# Fitting an antibody to a GUN4-like domain

A phenylalanine sits in a loop of this cyanobacterial GUN4-like domain-containing protein, offering its ring at a site rich in aromatic and aliphatic side chains. The binder is an antibody Fv, made of heavy-chain (HC) and light-chain (LC) variable domains. Every structure and outcome here comes from computation, and no affinity has been measured.

Target sequence: MSNDNYYPRHSVDYSKLQQLLSEGKWREADYETYLVMLEVVGRKEGDWIRPEEIKNFPTTDLLAIDKLWIKYSSDKFGFSIQKKIYIDNKQSVEKLSIQDSGIISNESVEFVKRVGWQMDSYKDLIFDITQAPKGHLPGCWAFRFFGFGWYLMSHKGI

Starting antibody: VH: QVQLQQSGPGLVKPSQTLSLTCGISGDSDDDSIEFYNWLRQSPSRGLEWLGRTLLSSSWSNDYAVSMKSRITINPDTSRNQFSLQLNSVTPEDTAVYYCARDAPIETPLGTLMIEVWGRGTLVTVSS VL: QSVLTQPPSASGTPGQRVTISCSGSSSKIADSIINWYQQVPGKPPKLLIYYNNLRASGVSDRFSGSKSGTSASLAISGLQSEDEADYYCEAIDKNYTQSVFGGGTKLTVL

Backbone model:
């Protein structure tokens, strides 16, 4: 399953993320999602993922994170939930990535409204699943990656 | 509120190294990620961006392509400052030099934009 | 190395609308975030518009920005004497690692 021939590559362990999600610890799970995404691309806490690293983010890891969020949120949260909301704004993500890959677009502004991200900082996210709108989490990819996170909405693996 | 204080010599001889320091003071938001820039301005070249750093040892600096071979920006987290070194200067490097801070980026619609500027330091390169 | 081109000067009378263009290669503008700065003589530049068309805090709604595939524009409506200044566009590239400024436009209010 893994490419164990690539020293010093490490498989990322999602067990902590799974535990946090299963316990309904949404704030901690969002921060852990930030940390595991950094680990996948070989970066440490306090850093962020660069445009090329998001564009080439391994599909297997992206799907693993997404499936955990979907499972424990009963289809309320997750990357694929967010991507469907993004696409349903009548704009192709491929069309956006041709003209303005990773740059904030009219679709990004509309997405922010629909998922309830009209706040001034990451700490203001709604981590109460009963109050948060559909697609509200995970928020880390949009708030912690300096606008580069929007490349995730055009990622071909989701 | 963040304020920027620049220091360094105003006269440098050709072929020598230009060195400036920018001190950062004011309200620090430890949860914010803040980028710091050096720029310069002259009548003949207008406003030029030279490079960008973060006060974190984990960041790789970005330098203007035209300046890469001569420029170094050094963050110093312990002194809350960052410096500019420009090697092998010529009279064409005469300019007002600015340090500047980008706005904190903590929103999905955030971007790099220069919000706070130092007062500027005129550096003359002359023999 | 890319160059952003602005007209060296622009003028208008009080109350008029003036536009200042910023052009470069089509991929340069299309793939970049555009910011606009105002510089009053003797002072450092001040941010007016960021991310193509968003106003910075405290900036009058008389200032607006726009971007199309080959150029960006700053528009000033209801021109006032205090708008007399130099105006610069900035393009930040697709990887957010390079910033390039236009040559600046000196705006005169007649």
């Amino acid at each position: 399953m893994s490419n164990d021939n690539y020293y010093p590559r490490h498989s990322v362990d999602y067990s902590k993320l799974q535990q946090l999600l299963s316990e309904g610890k949404w704030r901690e799970a969002d921060y852990e999602t930030y940390l595991v995404m950094l680990e996948v691309v070989g970066r440490k806490e306090g850093d962020w993922i660069r445009p090329e690293e998001i564009k080439n983010f391994p599909t297997t890891d992206l799907l693993a994170i997404d499936k955990l969020w979907i499972k424990y949120s009963s289809d309320k949260f997750g990357f694929s939930i967010q991507k469907k909301i993004y696409i349903d704004n009548k704009q192709s993500v491929e069309k956006l990535s041709i003209q303005d890959s990773g740059i904030i677009s009219n679709e990004s502004v509309e997405f922010v409204k629909r998922v309830g991200w009209q706040m001034d900082s990451y700490k203001d996210l709604i981590f109460d699943i009963t109050q948060a709108p559909k697609g509200h989490l995970p928020g880390c990819w949009a708030f912690r990656f300096f606008g580069f996170g929007w490349y995730l909405m055009s990622h071909k693996g989701i | 509120q963040v304020q920027l204080q620049q220091s360094g010599p105003g006269l440098v001889k050709p072929s020598q190294t230009l060195s400036l320091t920018c001190g950062i003071s004011g309200d620090s938001d430890d949860d914010s990620i803040e980028f710091y820039n050096w720029l310069r301005q002259s009548p003949s070249r207008g406003l030029e961006w030279l490079g960008r750093t973060l006060l974190s040892s984990s960041w790789s600096n970005d330098y203007a392509v035209s300046m890469k071979s001569r420029i170094t920006i050094n963050p110093d987290t312990s002194r809350n400052q960052f410096s500019l070194q420009l090697n092998s200067v010529t009279p064409e490097d005469t300019a007002v030099y600015y340090c500047a801070r980008d706005a904190p980026i903590e929103t999905p619609l955030g971007t790099l934009m220069i919000e706070v500027w130092g007062r500027g330091t005129l550096v003359t390169v002359s023999s | 190395q890319s160059v952003l081109t602005q007209p060296p000067s622009a003028s208008g009378t009080p109350g008029q609308r003036v536009t200042i263009s910023c052009s470069g290669s089509s991929s340069k503008i299309a793939d970049s975030i555009i910011n606009w700065y105002q510089q009053v003589p003797g002072k450092p530049p001040k941010l007016l518009i960021y991310y193509n068309n968003l106003r910075a805090s405290g900036v009058s709604d008389r200032f607006s920005g726009s971007k199309s595939g080959t150029s960006a524009s700053l528009a000033i409506s209801g021109l006032q004497s205090e708008d007399e200044a130099d105006y610069y566009c900035e393009a930040i590239d697709k990887n957010y690692t390079q910033s390039v400024f236009g040559g600046g436009t000196k705006l005169t209010v007649l």

Numbering runs sequentially along each chain. Antibody residues are marked HC or LC, and unmarked residues belong to the target. At the start, HC Ile33 and HC Phe35 lie against Trp48 and Phe146, CDR-H3 reaches a hydrophobic patch around Val112 and Trp150, and the LC covers Ile103, Ile104 and Phe148. Each round mutates the current lead, initially this design.

## Round 1: HC E106H and LC K94S

HC Glu106 in CDR-H3 rests against Ser121, while LC Lys94 in CDR-L3 grazes Pro51 and Tyr151. The pair of mutations is predicted to be advantageous and gives the current lead.

HC His106 lightly touches Asp120, Ser121, Tyr122 and Phe143, and LC Ser94 brushes Ile103 and Tyr151. Removing a negative charge near Asp120 may help, though either mutation could be responsible.

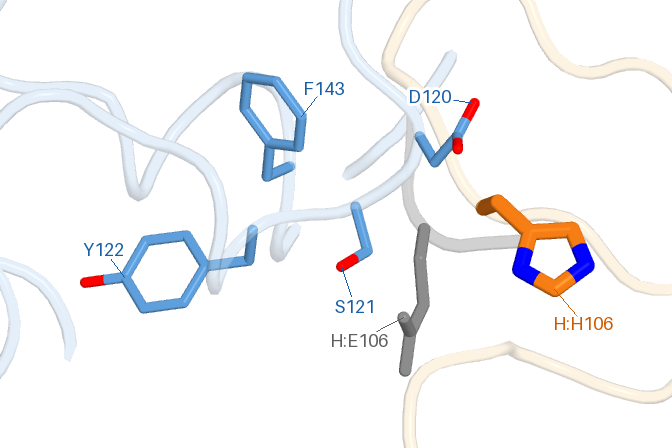
HC E106H beside Asp120, Ser121, Tyr122 and Phe143, with the old side chain gray, the new one orange and target residues blue. Dashes in these pictures mark polar contacts in a single prediction; the text counts only contacts that most of the models share.

## Round 2: HC P108L and LC D31Y

HC Pro108 in CDR-H3 nestles against Trp117, Ala142, Phe143 and Trp150, and its backbone hydrogen-bonds to Trp150. LC Asp31 in CDR-L1 has no lasting contact. By the model, this variant is less likely to bind, and it is set aside.

The antibody repositions: HC Leu108 meets only Val112, and LC Tyr31 finds no partner. Proline's compact, rigid ring probably fits the aromatic patch in a way leucine cannot.

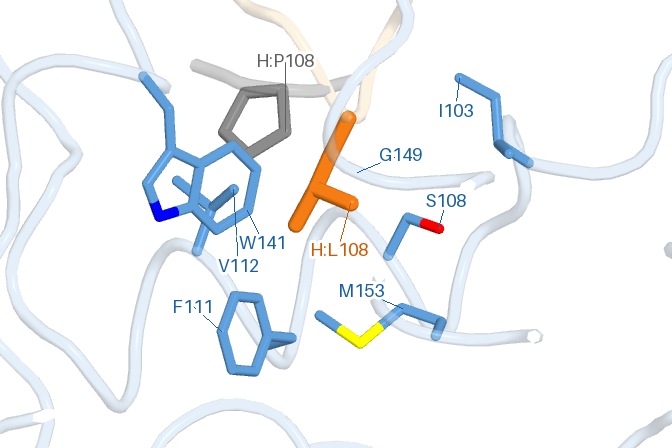
HC P108L, with the old binder overlaid on the new pose, among target residues including Val112, Trp141 and Gly149.

## Round 3: HC F35T and LC N53Q

HC Phe35 in CDR-H1 leans on Trp48, whereas LC Asn53 in CDR-L2 holds no regular contact. These mutations are predicted to be damaging and are dropped.

No reliable complex emerges. Losing an aromatic ring beside Trp48 is a plausible cause, since threonine offers far less nonpolar surface.

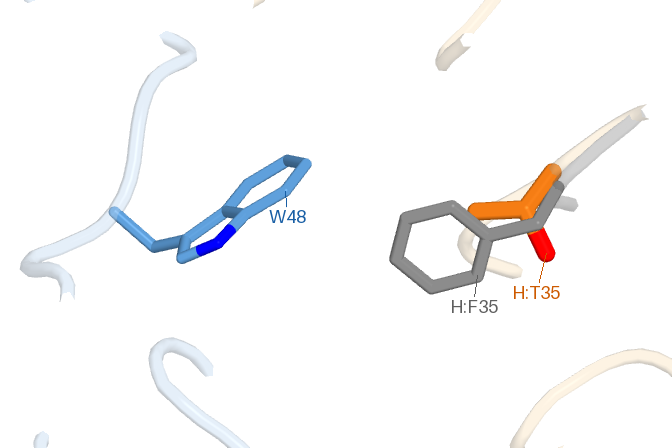
HC F35T near Trp48, with the variant overlaid on the earlier design's pose.

## Round 4: HC I105V and HC G110K

Within CDR-H3, HC Ile105 presses against Phe146 and HC Gly110 skims Ile104. The model makes this variant less likely to bind, so the current lead stays.

HC Val105 and HC Lys110 keep those same partners, and HC His106 moves closer to Asp120. The contacts do not explain the decline, though replacing glycine could restrict the loop's shape.

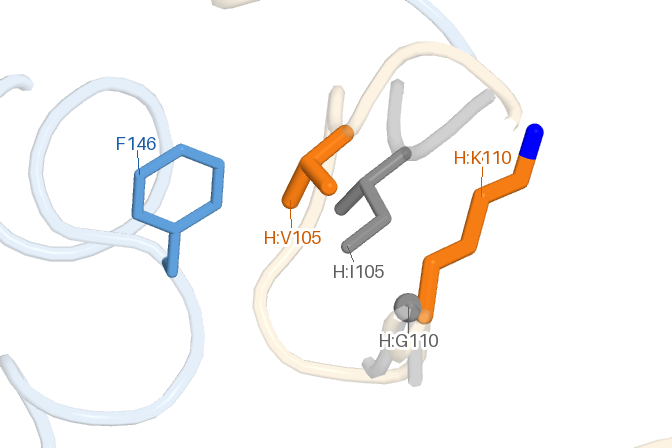
HC I105V and HC G110K, shown with Phe146.

## Round 5: HC D31N and HC L109I

HC Asp31 in CDR-H1 forms a salt bridge with Lys123. HC Leu109 in CDR-H3 lies against Ile104 and the helical residues Ser108, Val109 and Val112. The combination is predicted to be damaging and is not kept.

The antibody's placement becomes uncertain. Asparagine gives up the charge needed for a salt bridge, while isoleucine branches nearer the backbone and may fit the helix poorly. Either could matter.

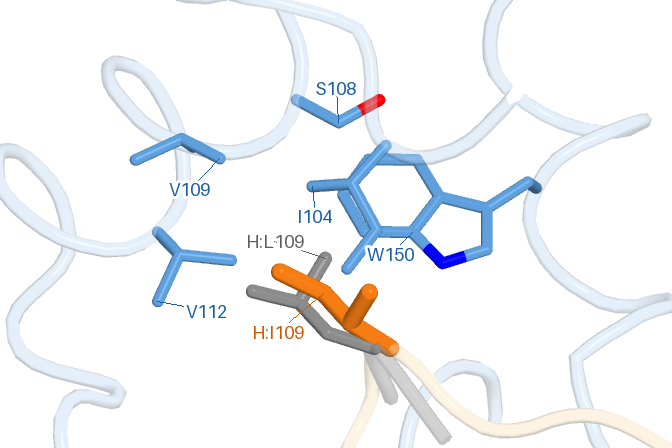
HC L109I beside Ile104, Ser108, Val109, Val112 and Trp150.

## Round 6: LC D31N and LC N95K

LC Asp31 has no persistent partner, and LC Asn95 in CDR-L3 just reaches Pro51 and Phe148. The resulting antibody is less likely to bind, by the model, and is discarded.

No dependable pose is found. Both mutations make the LC more positive, which might be unfavorable near Arg50, but the sparse original contacts offer no firm explanation.

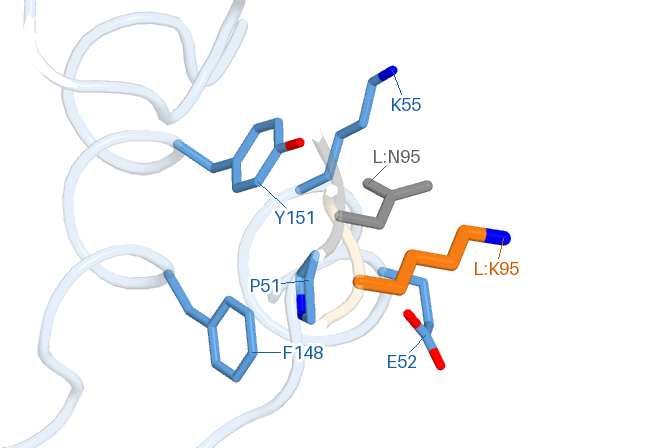
LC N95K with Pro51, Glu52, Lys55, Phe148 and Tyr151.

## Round 7: LC A30G and LC Y96F

LC Ala30 in CDR-L1 grazes Asp100, and LC Tyr96 in CDR-L3 sits against Ile103 and Phe148. The mutations are predicted to be tolerated, with little net change, and the current lead is retained.

LC Gly30 loses its faint contact, while LC Phe96 keeps both partners and adds Phe146. The tyrosine hydroxyl appears dispensable in these nonpolar surroundings.

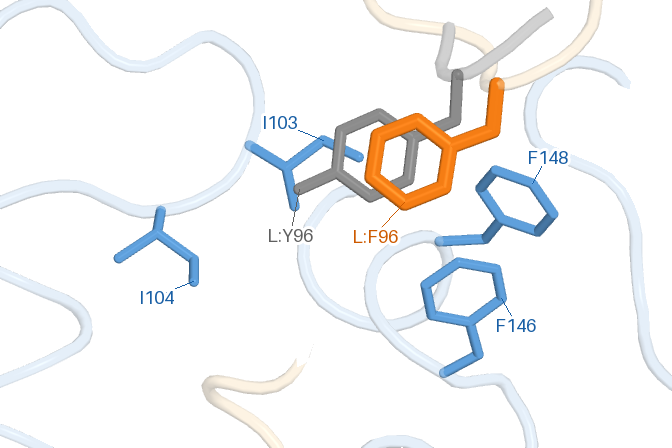
LC Y96F among Ile103, Ile104, Phe146 and Phe148.

## Round 8: HC L54F and HC I105T

HC Leu54 in CDR-H2 contacts Trp48, and HC Ile105 still rests on Phe146. This variant is more likely to bind, by the model, and becomes the current lead.

The antibody settles differently. HC Phe54 stays against Trp48, HC Thr105 only brushes Phe143, and HC Ser56 gains Asp47. HC His106 now meets Arg144 and forms a backbone-to-backbone hydrogen bond with Tyr122. Meanwhile, HC Asp31 leaves Lys123, and HC Pro108 loses its packing against Trp150 but keeps the hydrogen bond. The gain may come from the new seating as a whole, and neither mutation can be credited alone.

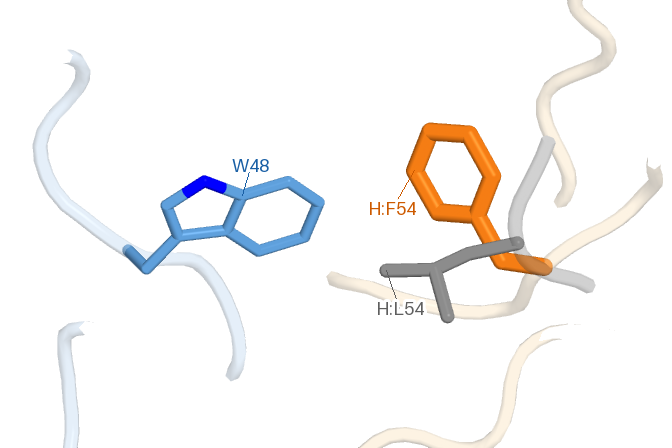
HC L54F next to Trp48.

## Round 9: HC S56R and LC A30G

HC Ser56 in CDR-H2 touches Asp47 and Trp48, while LC Ala30 now lacks a consistent contact. Together the mutations are predicted to be damaging, and neither is adopted.

Neither new residue engages the target, so HC Arg56 gains no salt bridge with Asp47. Arginine may be too long for serine's place. It is the likelier cause, since LC A30G was part of a tolerated pair, albeit in an earlier pose.

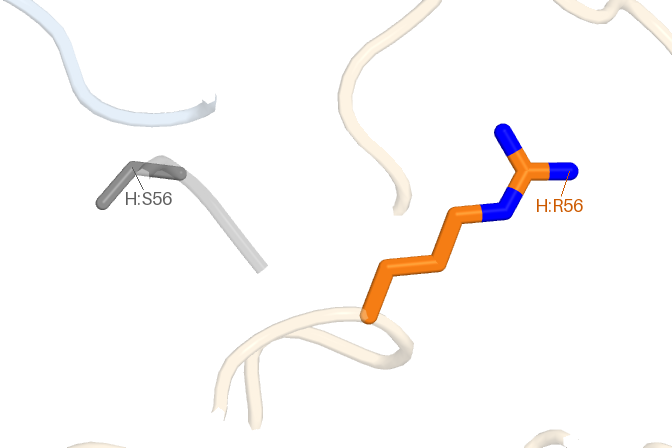
HC S56R, with the old binder overlaid on the new pose and no target residue close enough to draw.

## Round 10: HC I33P and HC L109G

HC Ile33 in CDR-H1 spans Trp48 and Phe146, and HC Leu109 covers Ser108, Val109 and Val112. By the model, the variant is far less likely to bind, and it goes no further.

In a rearranged complex, HC Pro33 lies against Arg144 and Phe145, with a backbone hydrogen bond to Arg144. HC Gly109 merely skims Trp141 and the stretch from Phe146 to Gly149. The HC His106 bond to Tyr122 disappears, and HC Arg101 comes near the like-charged Arg144. Losing both hydrophobic anchors probably unseats the HC.

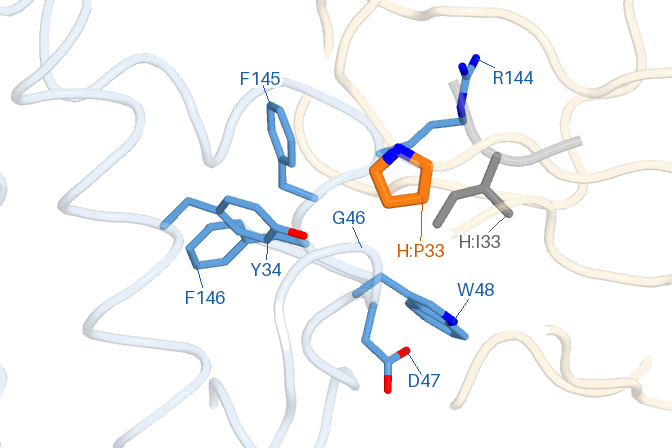
HC I33P among target residues including Trp48, Arg144, Phe145 and Phe146.

## Round 11: HC P108A and LC L54Y

HC Pro108 contacts Val112, Trp117, Ala142 and Phe143 and hydrogen-bonds to Trp150. LC Leu54 in CDR-L2 lightly touches Ile104 and Val109. The pair is predicted to be damaging, leaving the current lead in place.

HC Ala108 preserves the hydrogen bond, Trp117 and Phe143, but loses Val112 and Ala142. LC Tyr54 leans on Val109, and HC His106 releases Arg144. The backbone bond alone seems insufficient without proline's shape, although the tyrosine may also contribute.

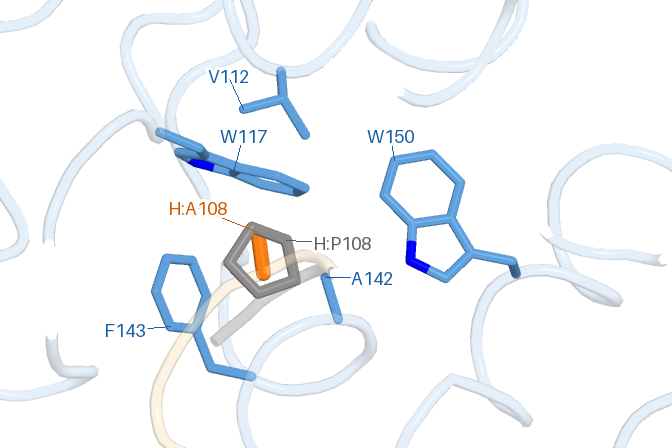
HC P108A with Val112, Trp117, Ala142, Phe143 and Trp150.

## Round 12: LC N52D and LC R55S

Neither LC Asn52 nor LC Arg55, both in CDR-L2, keeps a regular contact with the target. Their replacement is predicted to be advantageous, and the variant becomes the current lead.

LC Asp52 settles against Gly102, while LC Ser55 stays clear. Nearby, LC Tyr51 gains a hydrogen bond to the backbone of Phe146, and HC Ser56 loses Asp47. The mutations may help the loop seat itself, but the contacts show no direct role for the more negative charge.

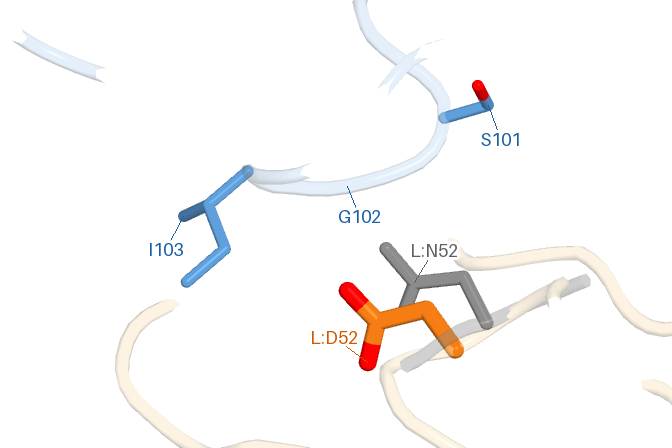
LC N52D beside Ser101, Gly102 and Ile103.

## Round 13: HC P108G and LC L54A

HC Pro108 sits against Val112, Trp117 and Phe143, still bonded to Trp150, and LC Leu54 rests on Ile104. These mutations are predicted to be severely damaging and are abandoned.

The complex reorganizes. LC Ala54 keeps Ile104, but HC Gly108 trades proline's contacts for a backbone hydrogen bond with Ala142. HC Phe35 and HC Thr105 leave Phe146, and HC His106 exchanges its bond to Tyr122 for one to Asp120. Glycine likely both empties the patch and loosens CDR-H3.

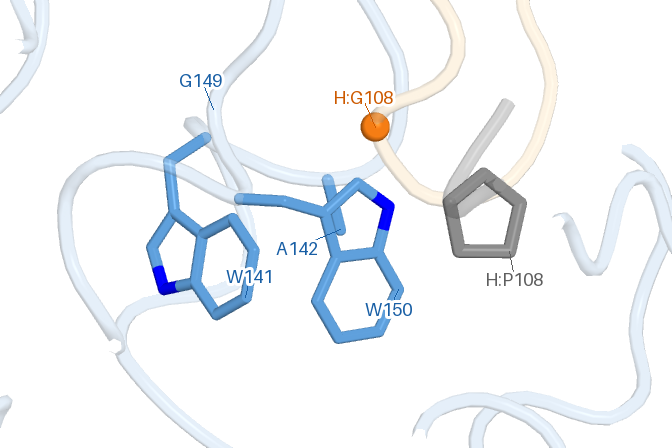
HC P108G, with the old binder overlaid on the new pose, near Trp141, Ala142, Gly149 and Trp150.

## Round 14: HC L109P and LC L54F

HC Leu109 lies against Ser108, Val109, Val112 and Trp150, while LC Leu54 contacts Ile104. The model finds this variant much less likely to bind, so it is not carried forward.

With the antibody displaced, HC Pro109 retains only Trp150, and LC Phe54 moves to Ser105 and Val109. HC Pro108 loses Trp117, and HC His106 loses both its Tyr122 bond and Arg144. Proline probably lacks leucine's reach and may distort the loop.

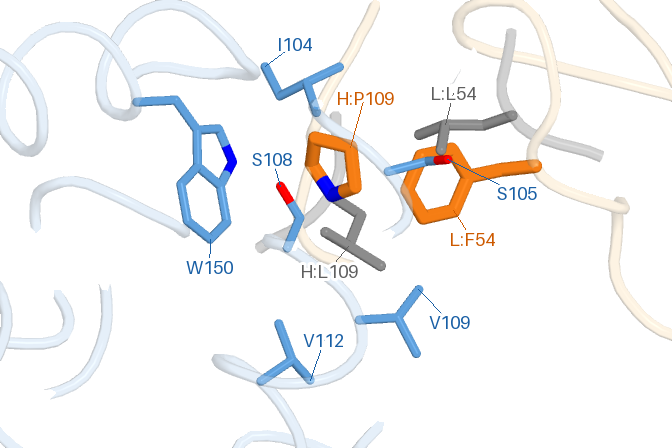
HC L109P and LC L54F among Ile104, Ser105, Ser108, Val109, Val112 and Trp150.

## The resulting design

The best design is the round 12 lead, carrying HC L54F, I105T and E106H with LC N52D, R55S and K94S. By the model, it is far more likely to bind than the starting antibody, and its interface is predicted with confidence.

Final antibody: VH: QVQLQQSGPGLVKPSQTLSLTCGISGDSDDDSIEFYNWLRQSPSRGLEWLGRTFLSSSWSNDYAVSMKSRITINPDTSRNQFSLQLNSVTPEDTAVYYCARDAPTHTPLGTLMIEVWGRGTLVTVSS VL: QSVLTQPPSASGTPGQRVTISCSGSSSKIADSIINWYQQVPGKPPKLLIYYDNLSASGVSDRFSGSKSGTSASLAISGLQSEDEADYYCEAIDSNYTQSVFGGGTKLTVL

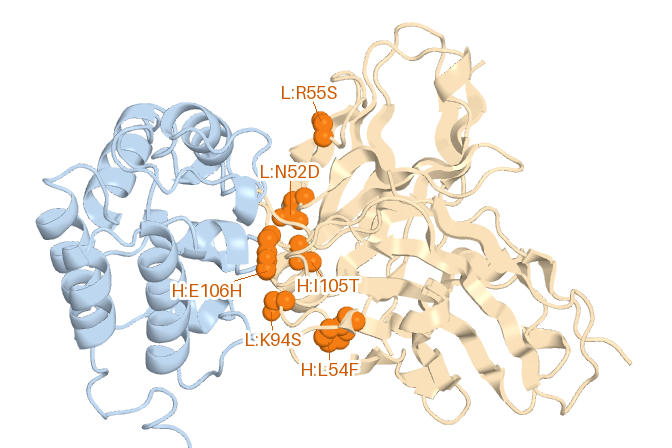
The whole final complex, with the target pale blue, the binder pale orange and side chains that differ from the start shown as orange spheres.

## What this target wants

The predictions favor a hydrophobic CDR-H3 tip: proline at HC 108, against Val112, Trp117 and Phe143 and bonded through its backbone to Trp150, and leucine at HC 109, along the Val109 helix. Every variant altering either is predicted to be damaging, though each carries a second mutation.

They also favor surrounding Phe146 with largely nonpolar surface, supplied by HC Ile33, HC Phe35, HC Thr105, HC Leu112 and the hydrogen-bonding LC Tyr51. LC Ile33 and LC Leu54 extend the cover to Phe148 and Ile104, respectively.

At the rim, the favored design pairs the backbones of HC His106 and Tyr122 and sets the acidic HC Asp31 against Arg144. Small polar side chains complete the edge, with LC Asp52 at Gly102, LC Asn53 at Ser101, LC Ser94 at Pro51 and LC Asn95 at Arg50.

The predictions argue against shrinking or reshaping the hydrophobic anchors, and against adding lysine or arginine at HC 56, HC 110 or LC 95, although those effects are never isolated.